# Designing a minibinder for an EthD domain-containing protein

The target is an EthD domain-containing protein from Mycena.

Target sequence: MLPPKTPLGLGVALIDNGPDVTDEQLADWYEGEHIPRRLTVPGIMSAQRFKAIDSKTPKWLTLVDLEAPEIASSPAYLALASQGSDTEKLIFSKLGGTSVQIYAHTQTFVHPNTIPKNDLPTKYLLTVGFVPDSTEAGAELDKWYEEEHMELLAKVPGWKAGKRFLLTSQKNRGSLADQPEAKYFAVHWFDNKDFAGTPEFQHASSTPWRLRILEHCTREARTWELTKDFGSA

Starting binder sequence: MARDVEELVEILVQLYERGKIRTSEFRALARLIERRAGVSISFLFSSKNFPVYRIKYSGGPLSEDDYEEILRLLERFE

Backbone model:
């Protein structure tokens, strides 16, 4: 039996419904048509949908595993735009805003007690985007993540794994027109929603090195709950 | 091309943690995976006894033949 391929790209979709699309309408269309059609594209491997639990906007996140970032510019992928139903066209005309981001997968970090095929995805997700103000700040961010930050996060009860990514492209629309281009993006899987209140997380978030990182990077952290796992294509 | 490296590394780490392979065997198998998959595998130790492993991706896809060869080698230690 063949193992699942390791994805080397990630699609990230943030969606703001706006006043004219209810959460139920969005879910019905997204889960019933939008994502299933995308999963027919060669190289789209899986998708998972999340709801914000941090009281911030946008409220909706979708992660789409890609064999490579270039899948998002493949002919089969681009053909999806002309194949949308009347329902899809109507929903898109009413959405408040979207941000679609394509990333290259650069690193995977795994807790030694995690069995990824059994334990992932977890129900809770932390996403962290960084916008460094220079190439040098980005290099220091890499060094900090590898030499200090991952070790400290790995001590947080319930941390199972994380991945890091580099941005390859982004398209923003509507209410999300100003969504930052987070060149560095990280995803962390937790088995509980209370991780941010632990002493271990607070320690990881308050080191002198982290404070220096944030002098030269803009950071956005979001917390999410899994609402739909579309599984593997 | 498919890259099944994360599964192979998971198996390798589990074998090591369960005492099924010695450190020298672990090192040799990790280097084999690194060479065939074009990845870097390292361990991020805290002073607190749990090594988080890291995979950095820089190479091309792992061939089906290489995947199966490495899997068969790992299975010998089950």
């Amino acid at each position: 039996m063949l193992p699942p391929k390791t994805p080397l790209g990630l699609g990230v979709a943030l969606i703001d419904n706006g006043p004219d699309v209810t959460d139920e309408q969005l879910a019905d269309w997204y889960e019933g048509e939008h994502i299933p059609r995308r999963l027919t594209v060669p190289g789209i491997m899986s998708a998972q949908r999340f709801k914000a639990i941090d009281s911030k906007t946008p409220k909706w996140l979708t992660l789409v595993d890609l064999e490579a970032p270039e899948i998002a510019s493949s002919p089969a992928y681009l053909a999806l735009a002309s194949q949308g139903s009347d329902t899809e066209k109507l929903i898109f005309s009413k959405l408040g805003g979207t941000s679609v981001q394509i990333y290259a997968h650069t690193q995977t970090f795994v807790h030694p007690n995690t069995i990824p095929k059994n334990d992932l995805p977890t129900k809770y997700l932390l996403t962290v985007g960084f916008v460094p103000d220079s190439t040098e700040a980005g290099a220091e961010l890499d060094k900090w993540y590898e030499e200090e930050h991952m070790e400290l996060l790995a001590k947080v009860p319930g941390w199972k794994a994380g991945k890091r990514f580099l941005l390859t492209s982004q398209k923003n629309r509507g209410s999300l027109a100003d969504q930052p281009e987070a060149k560095y993006f990280a995803v962390h899987w937790f088995d509980n929603k209370d991780f941010a209140g632990t002493p271990e997380f607070q320690h990881a978030s308050s080191t002198p090195w982290r404070l220096r990182i944030l002098e030269h990077c803009t950071r956005e952290a979001r917390t999410w709950e899994l609402t739909k796992d579309f599984g593997s294509a | 091309m498919a890259r099944d490296v994360e599964e192979l590394v998971e198996i390798l780490v589990q074998l090591y943690e369960r005492g099924k392979i010695r450190t020298s065997e672990f090192r040799a198998l990790a280097r084999l995976i690194e060479r065939r998959a074009g990845v870097s595998i390292s361990f991020l130790f805290s002073s607190k006894n749990f090594p988080v492993y890291r995979i950095k991706y820089s190479g091309g896809p792992l061939s089906e033949d290489d995947y199966e060869e490495i899997l068969r080698l790992l299975e010998r230690f089950e």

Every structure and binding outcome described here is a computed prediction, not a measurement.

## Trial 1

Q: The starting binder is the reference, the best design so far. Its D4, in helix 1, rests against target P3, while its loop residue K20 makes no stable contact. Is D4→N with K20→R a predicted downgrade?

A: No, essentially a lateral move, so the reference stands. N4 hydrogen-bonds to the backbone of target P4 and R20 stays clear of the interface, while binder E17 loses target P112.

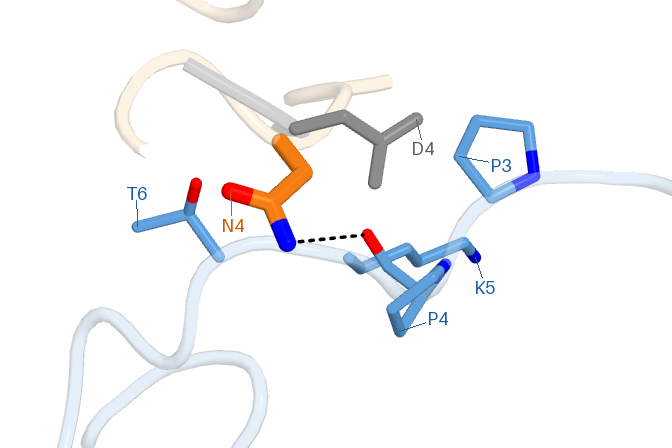
D4→N near target P3, P4, K5 and T6, with the old side chain gray, the new one orange and target residues blue. These views use one predicted model apiece and draw its polar contacts as dashes; the discussion ignores those that don't recur across predictions.

## Trial 2

Q: Binder A2 touches target K5, and E10 touches target I115 and P116. On the binder's strands, S46 hydrogen-bonds to target E151, and R54 meets target F109 and forms a salt bridge with E146. What is the likely effect of A2→P, E10→N, S46→V and R54→V?

A: Likely no real change, and none is kept. P2 reaches target L8, N10 bonds to the target's T114 backbone, and V46 meets target K155. V54 retains target F109 without the salt bridge, suggesting that this charge pair is dispensable.

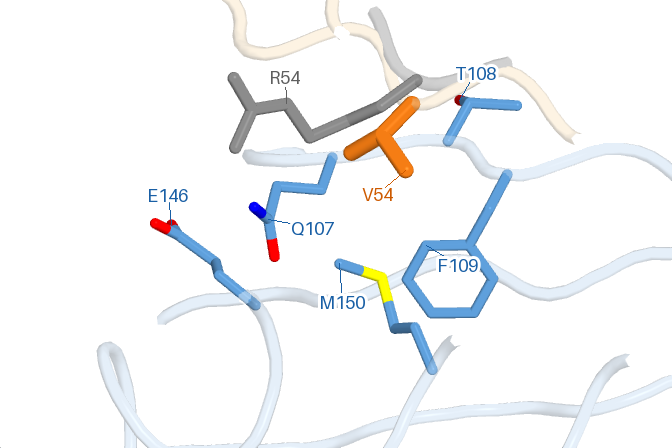
R54→V beside target F109, E146 and M150.

## Trial 3

Q: Binder R3, just before helix 1, grazes target K5 and T6, and D4 touches target P3. Y53, in strand 2, lies against target V110 and pairs with its backbone. Do R3→E, D4→N and Y53→V improve on the reference?

A: No, they are a predicted step backward and are dropped. The variant cannot be placed reliably on the target, leaving no contacts to explain the loss.

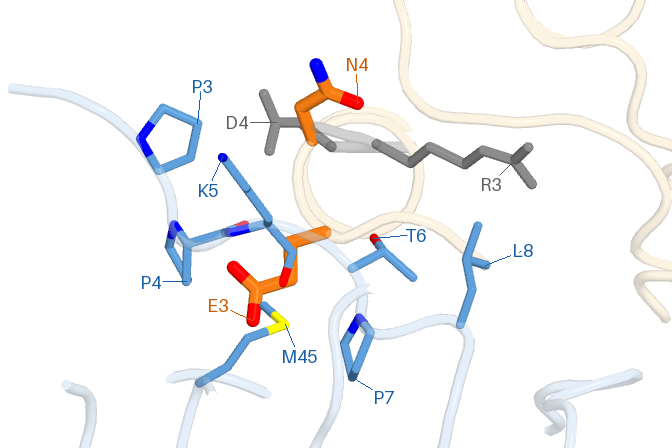
R3→E and D4→N, overlaid on the earlier design's pose, near target P3 through L8.

## Trial 4

Q: Binder V52, in strand 2, contacts target F109, A154 and W159. R3 skims target K5 and T6, R54 meets target F109 and E146, and F77 in helix 3 has no lasting contact. Do R3→E, V52→L, R54→I and F77→Y hurt predicted binding?

A: No, they help, and the variant becomes the reference. In a shifted pose, E3 forms a salt bridge with target K163, despite the like charge of target D65 nearby. L52 touches target V110, M150, A154 and W159, I54 keeps target F109, and Y77 stays away. Leucine may fill this hydrophobic patch better, but no mutation is tested alone.

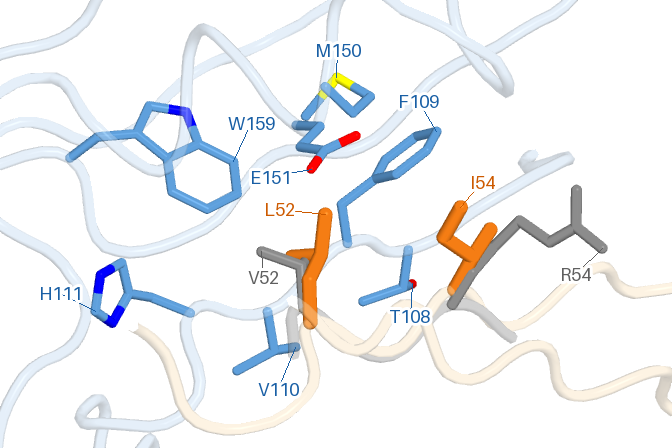
V52→L and R54→I near target F109, V110, M150 and W159.

## Trial 5

Q: Binder E3 pairs with target K163, E7 in helix 1 touches target P3, and Y67 in helix 3 covers target L2 and P3. Would E3→R, E7→I and Y67→L be a gain or a loss?

A: A predicted loss, so the reference stays. R3 forms a salt bridge with target D65, binder E6 takes over target K163, and I7 and L67 keep their predecessors' partners. These plausible contacts do not account for the decline.

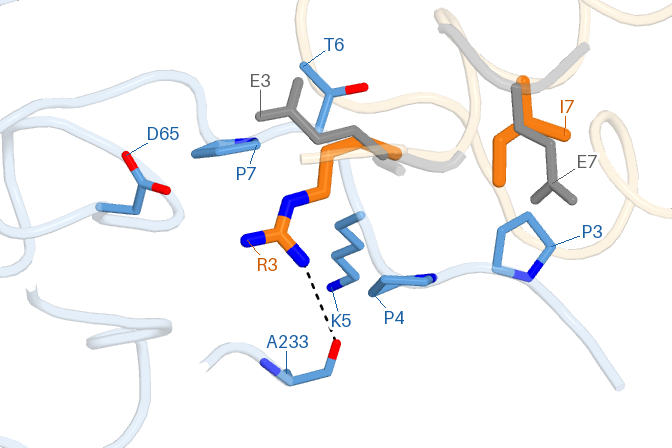
E3→R and E7→I near target P3, T6, P7 and D65.

## Trial 6

Q: Binder I55, in strand 2, pairs backbones with target T108, and Y67 leans on target L2 and P3. Should I55→V with Y67→L be considered a downgrade?

A: Yes, a large predicted downgrade with no dependable pose, and both are discarded. Y67→L still allowed a pose in trial 5, so suspicion falls on I55→V or the combination. Valine can make the same backbone bonds, but its smaller side chain may support the strand less well.

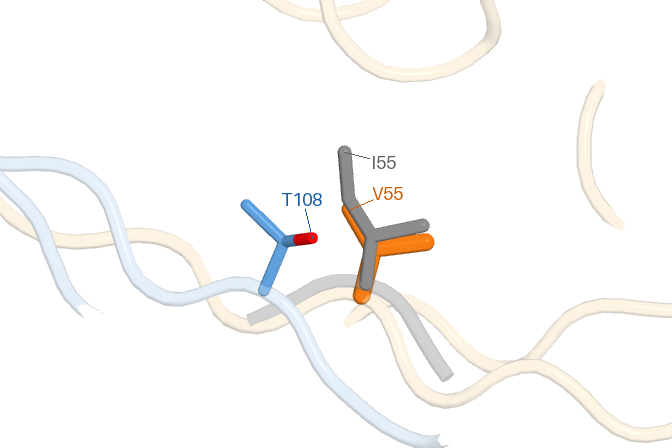
I55→V opposite target T108.

## Trial 7

Q: Binder D4 now hydrogen-bonds to target P4 and T6. Its neighbor V5 only brushes target T6, as L44 in strand 1 does target E146. What is the likely effect of D4→N, V5→I and L44→V?

A: Likely a gain in binding, and all are carried forward. N4 keeps those bonds and adds contact with target P3 and P4. I5 settles against target T6 and bonds to it through its own backbone, while V44 grazes target E151. A closer grip on the target's N-terminal loop may be responsible.

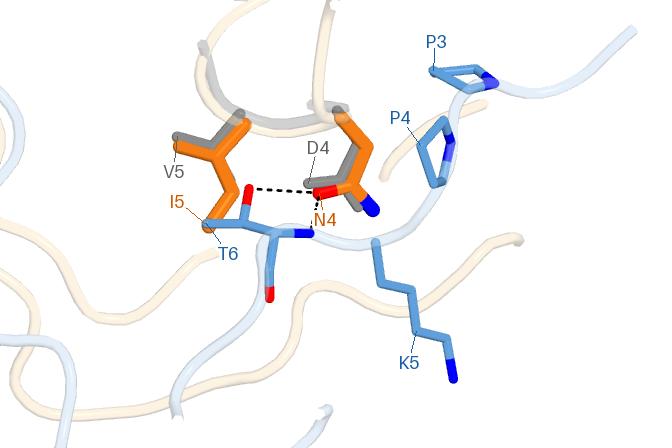
D4→N and V5→I along target P3, P4, K5 and T6.

## Trial 8

Q: Binder E6, in helix 1, lies against target T6 and hydrogen-bonds to it. Is E6→N an improvement?

A: No, it is a large predicted step backward and is rejected. N6 only brushes target T108, and binder I5 also loses its bond to target T6. Asparagine, shorter and uncharged, apparently cannot sustain this network, and here the mutation acts alone.

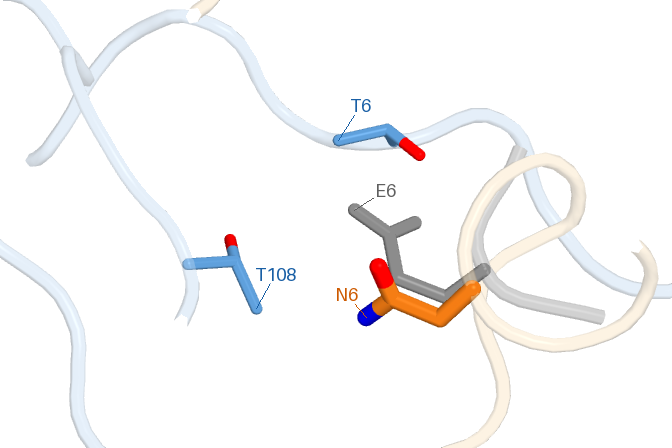
E6→N near target T6 and T108.

## Trial 9

Q: In binder strand 2, L52 contacts target V110, M150 and W159, and Y53 pairs with target V110. Y57 pairs with target T106 while touching target T6, L8 and H105 through T108. E64, in helix 3, meets target L2. Do L52→I, Y53→F, Y57→P and E64→D hurt binding?

A: Yes, predicted binding suffers badly, no credible pose emerges, and none is kept. Y57→P is the natural suspect, though unproven: proline removes both the broad aromatic ring and the backbone NH used in strand pairing.

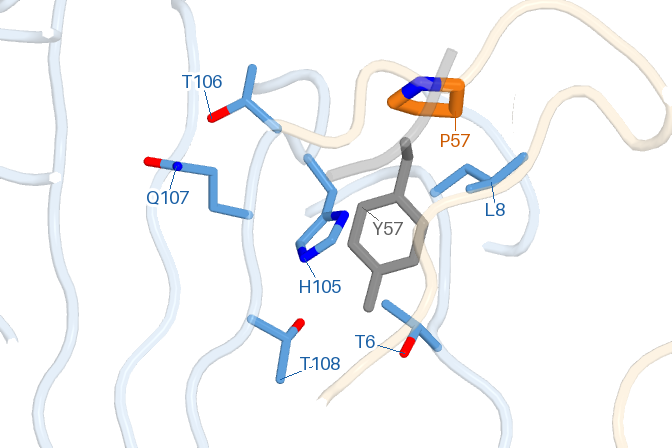
Y57→P among target T6, L8 and H105 through T108.

## Trial 10

Q: Binder N4 and I5 hold target T6, with N4 also bonding to target P4. Loop residue L62 skims target K5, and E68 in helix 3 touches target L2. Would N4→H, I5→M, L62→Q and E68→D be a gain or a loss?

A: A large predicted loss, with no trustworthy placement, so the reference is unchanged. Histidine may fit the tight hydrogen-bond network poorly, but the other mutations could be equally responsible.

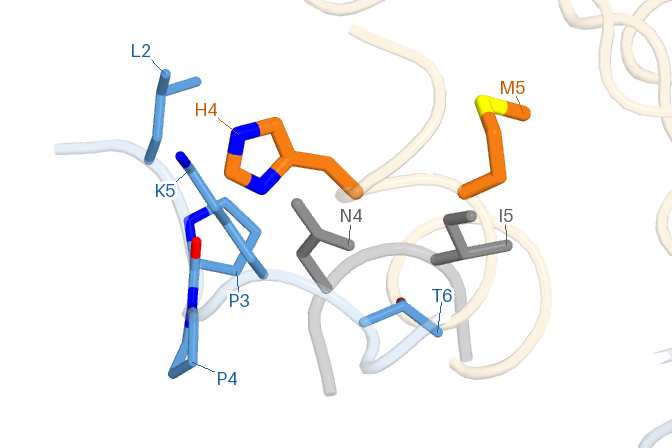
N4→H and I5→M beside target L2 through T6.

## Trial 11

Q: Binder E10, in helix 1, hardly reaches target T114, and Y53 sits against target V110. Is E10→L with Y53→V a downgrade?

A: No, a predicted upgrade and the new reference. Both new side chains meet target P112, and V53 preserves the backbone pairing with target V110. Nonpolar groups plausibly suit the proline ring. All the mutations from trial 3 are now present, which suggests that their effects depend on context.

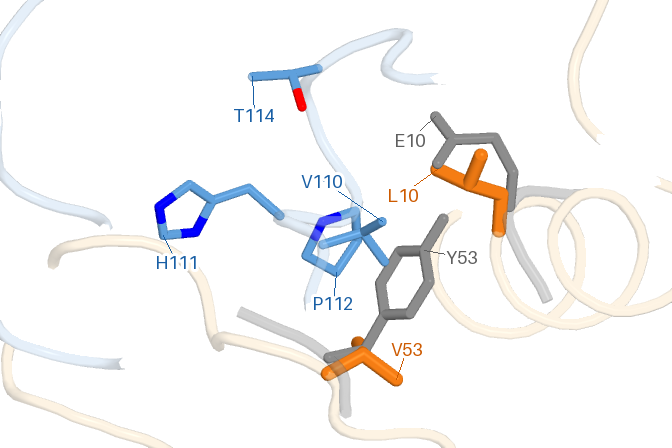
Y53→V and E10→L near target V110, P112 and T114.

## Trial 12

Q: Binder P51, early in strand 2, rests on target P112. What is the likely effect of P51→S?

A: Likely a gain, and it is kept. S51 makes only glancing contacts, but binder M1 forms backbone bonds with target P116 and L120, and binder L10 reaches target P116. The benefit may be indirect, with a less constrained strand letting the binder settle differently.

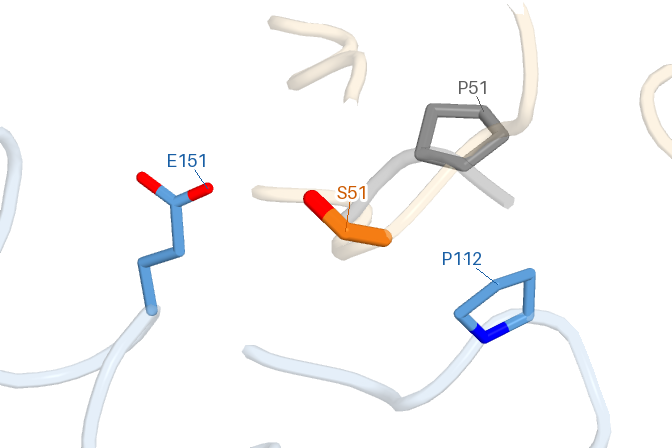
P51→S near target P112 and E151.

## Trial 13

Q: Binder I54 lies on target F109, and E68 on target L2. Do I54→E and E68→I improve on the reference?

A: No, they are a predicted step backward and are not adopted. I68 keeps target L2. E54 retains target F109 and hydrogen-bonds to target Q107, but sits close to the negative target E146, with which binder K56 loses some contact. Repulsion is a reasonable explanation, since arginine, valine and isoleucine were all tolerated here.

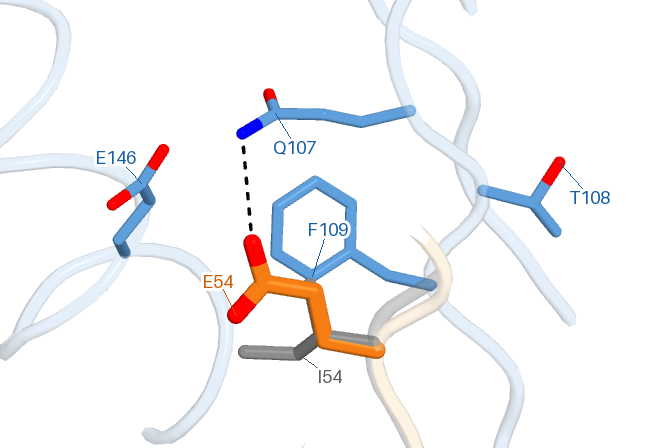
I54→E near target Q107, F109 and E146.

## Trial 14

Q: Binder S51 lightly contacts target H111, P112, E151 and A154, and E64 touches target L2. Do S51→A and E64→H hurt predicted binding?

A: Yes, they do, and the reference stands. A51 remains peripheral, H64 moves to target P3, and binder Y67 and E68 both lose target L2. Helix 3 releasing that leucine may be the cost, although the missing serine hydroxyl could also matter.

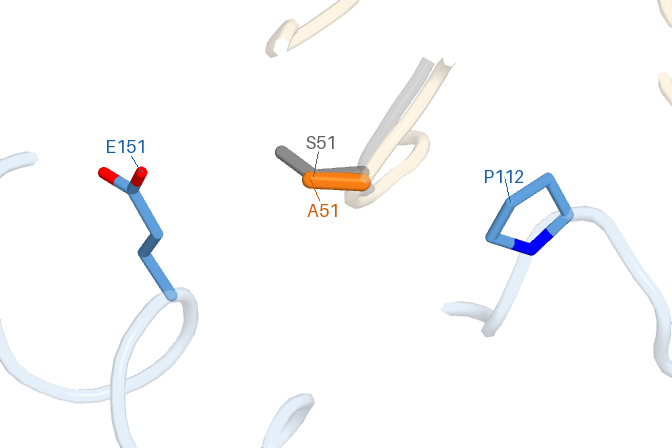
S51→A near target P112 and E151.

## Trial 15

Q: Binder M1 bonds to the backbone of target P116 and L120, and L52 contacts target F109, M150 and W159. Would M1→Y with L52→V be a gain or a loss?

A: Neither, by prediction, so the reference is retained. Y1 exchanges the backbone bonds for side-chain contact with target L120, P121 and W189. V52 loses target M150 but keeps F109 and W159 and adds E151 and A154, so valine seems workable here too.

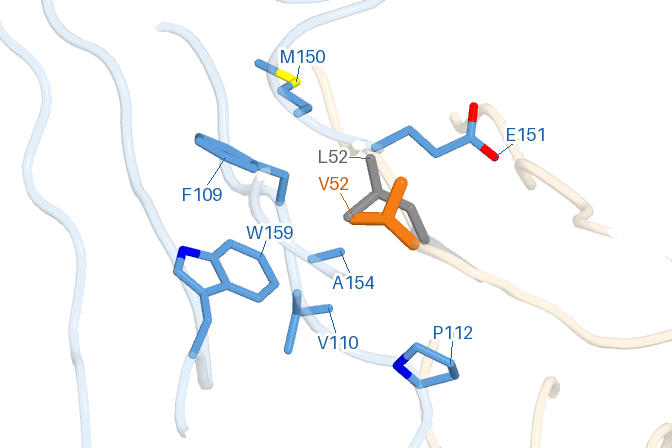
L52→V near target F109, M150, A154 and W159.

## Trial 16

Q: Binder E7 touches target P3, and F50, at the start of strand 2, touches target P112. Should E7→D with F50→I be considered a downgrade?

A: No, a predicted upgrade, and both enter the reference. D7 and I50 keep the same partners, so the contacts offer no explanation. The smaller side chains may simply fit more easily.

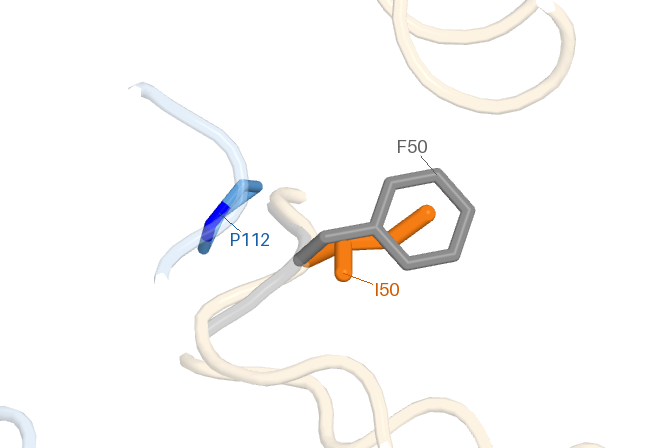
F50→I beside target P112.

## Trial 17

Q: Binder I50 sits against target P112, and G59, in the loop after strand 2, skims target L8. What is the likely effect of I50→Y and G59→S?

A: Likely a large loss, and neither is kept. Y50 scarcely meets target P112, S59 remains marginal, and binder M1 loses its backbone bonds. Phenylalanine was tolerated at position 50, so a ring alone is an unlikely cause. The added hydroxyl, or the loss of glycine's flexibility, may be at fault.

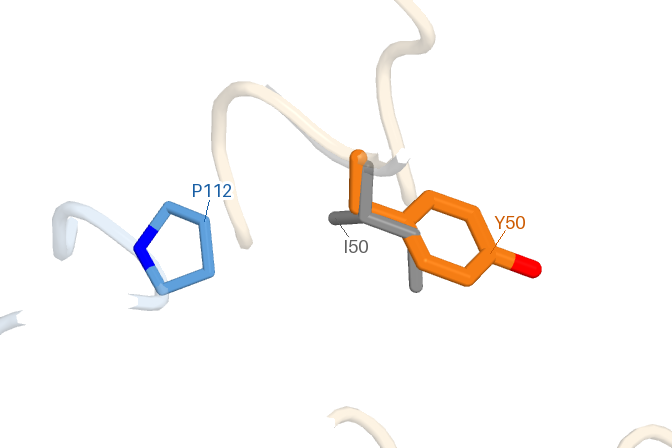
I50→Y beside target P112.

## Trial 18

Q: Binder L10 covers target V110, P112 and P116, and L52 covers target F109, M150 and W159. A2 and L62 only brush the target, both near its N-terminal loop. Do A2→I, L10→V, L52→A and L62→M improve on the reference?

A: No, they are a large predicted step backward and are dropped. V10 keeps only target V110, A52, I2 and M62 make just faint contacts, and binder M1 loses its backbone bonds. Shrinking both leucines probably leaves the hydrophobic patches underfilled, though neither change is isolated.

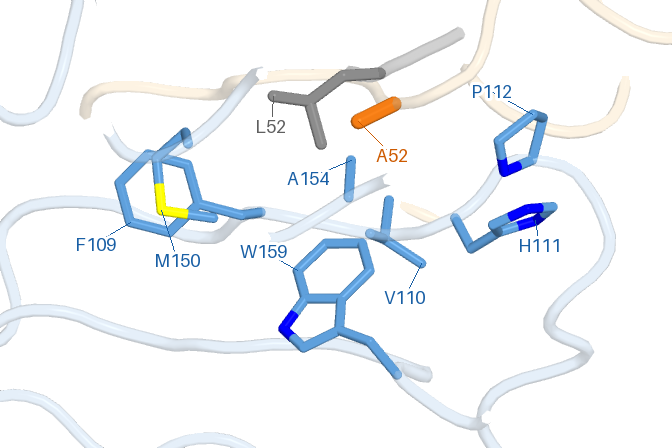
L52→A near target F109, V110, M150 and W159.

## The best design

The best design comes from trial 16 and includes the mutations kept in trials 4, 7, 11 and 12. It has a confidently modelled interface and is predicted to bind far better than the start.

Final binder sequence: MAENIEDLVLILVQLYERGKIRTSEFRALARLIERRAGVSISFVFSSKNISLVIIKYSGGPLSEDDYEEILRLLERYE

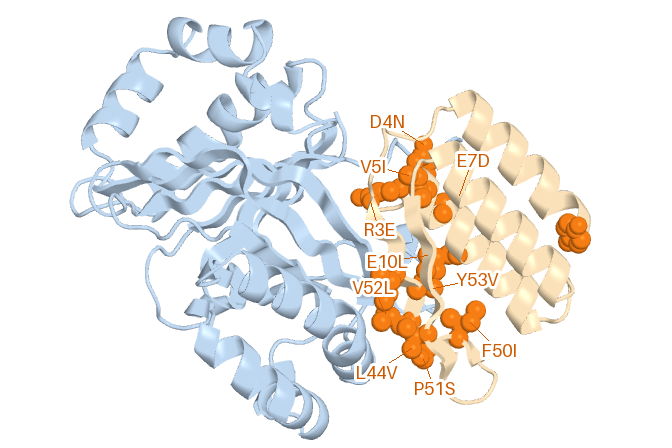
The whole final complex, with the target pale blue, the binder pale orange and side chains that differ from the start as orange spheres.

## What this target wants

The predictions favor a binder strand that pairs with the target's own: binder V53, I55 and Y57 opposite target V110, T108 and T106. They favor leucine or valine at binder position 52 against target F109 and W159, with nonpolar I54 and positive K56 facing target F109 and E146, respectively. Around target P112, aliphatic binder L10 and I50 do well, with serine preferred to proline at position 51.

The target's N-terminal loop is the other anchor. Binder N4, I5 and especially E6 hydrogen-bond to target T6, binder E3 pairs with target K163, and helix 3 covers target L2 and P3.

The predictions argue most directly against asparagine at binder position 6. Less certainly, because these mutations came with others, they discourage a negative charge at 54, proline at 57, and trimming L10 or I55 to valine or L52 to alanine.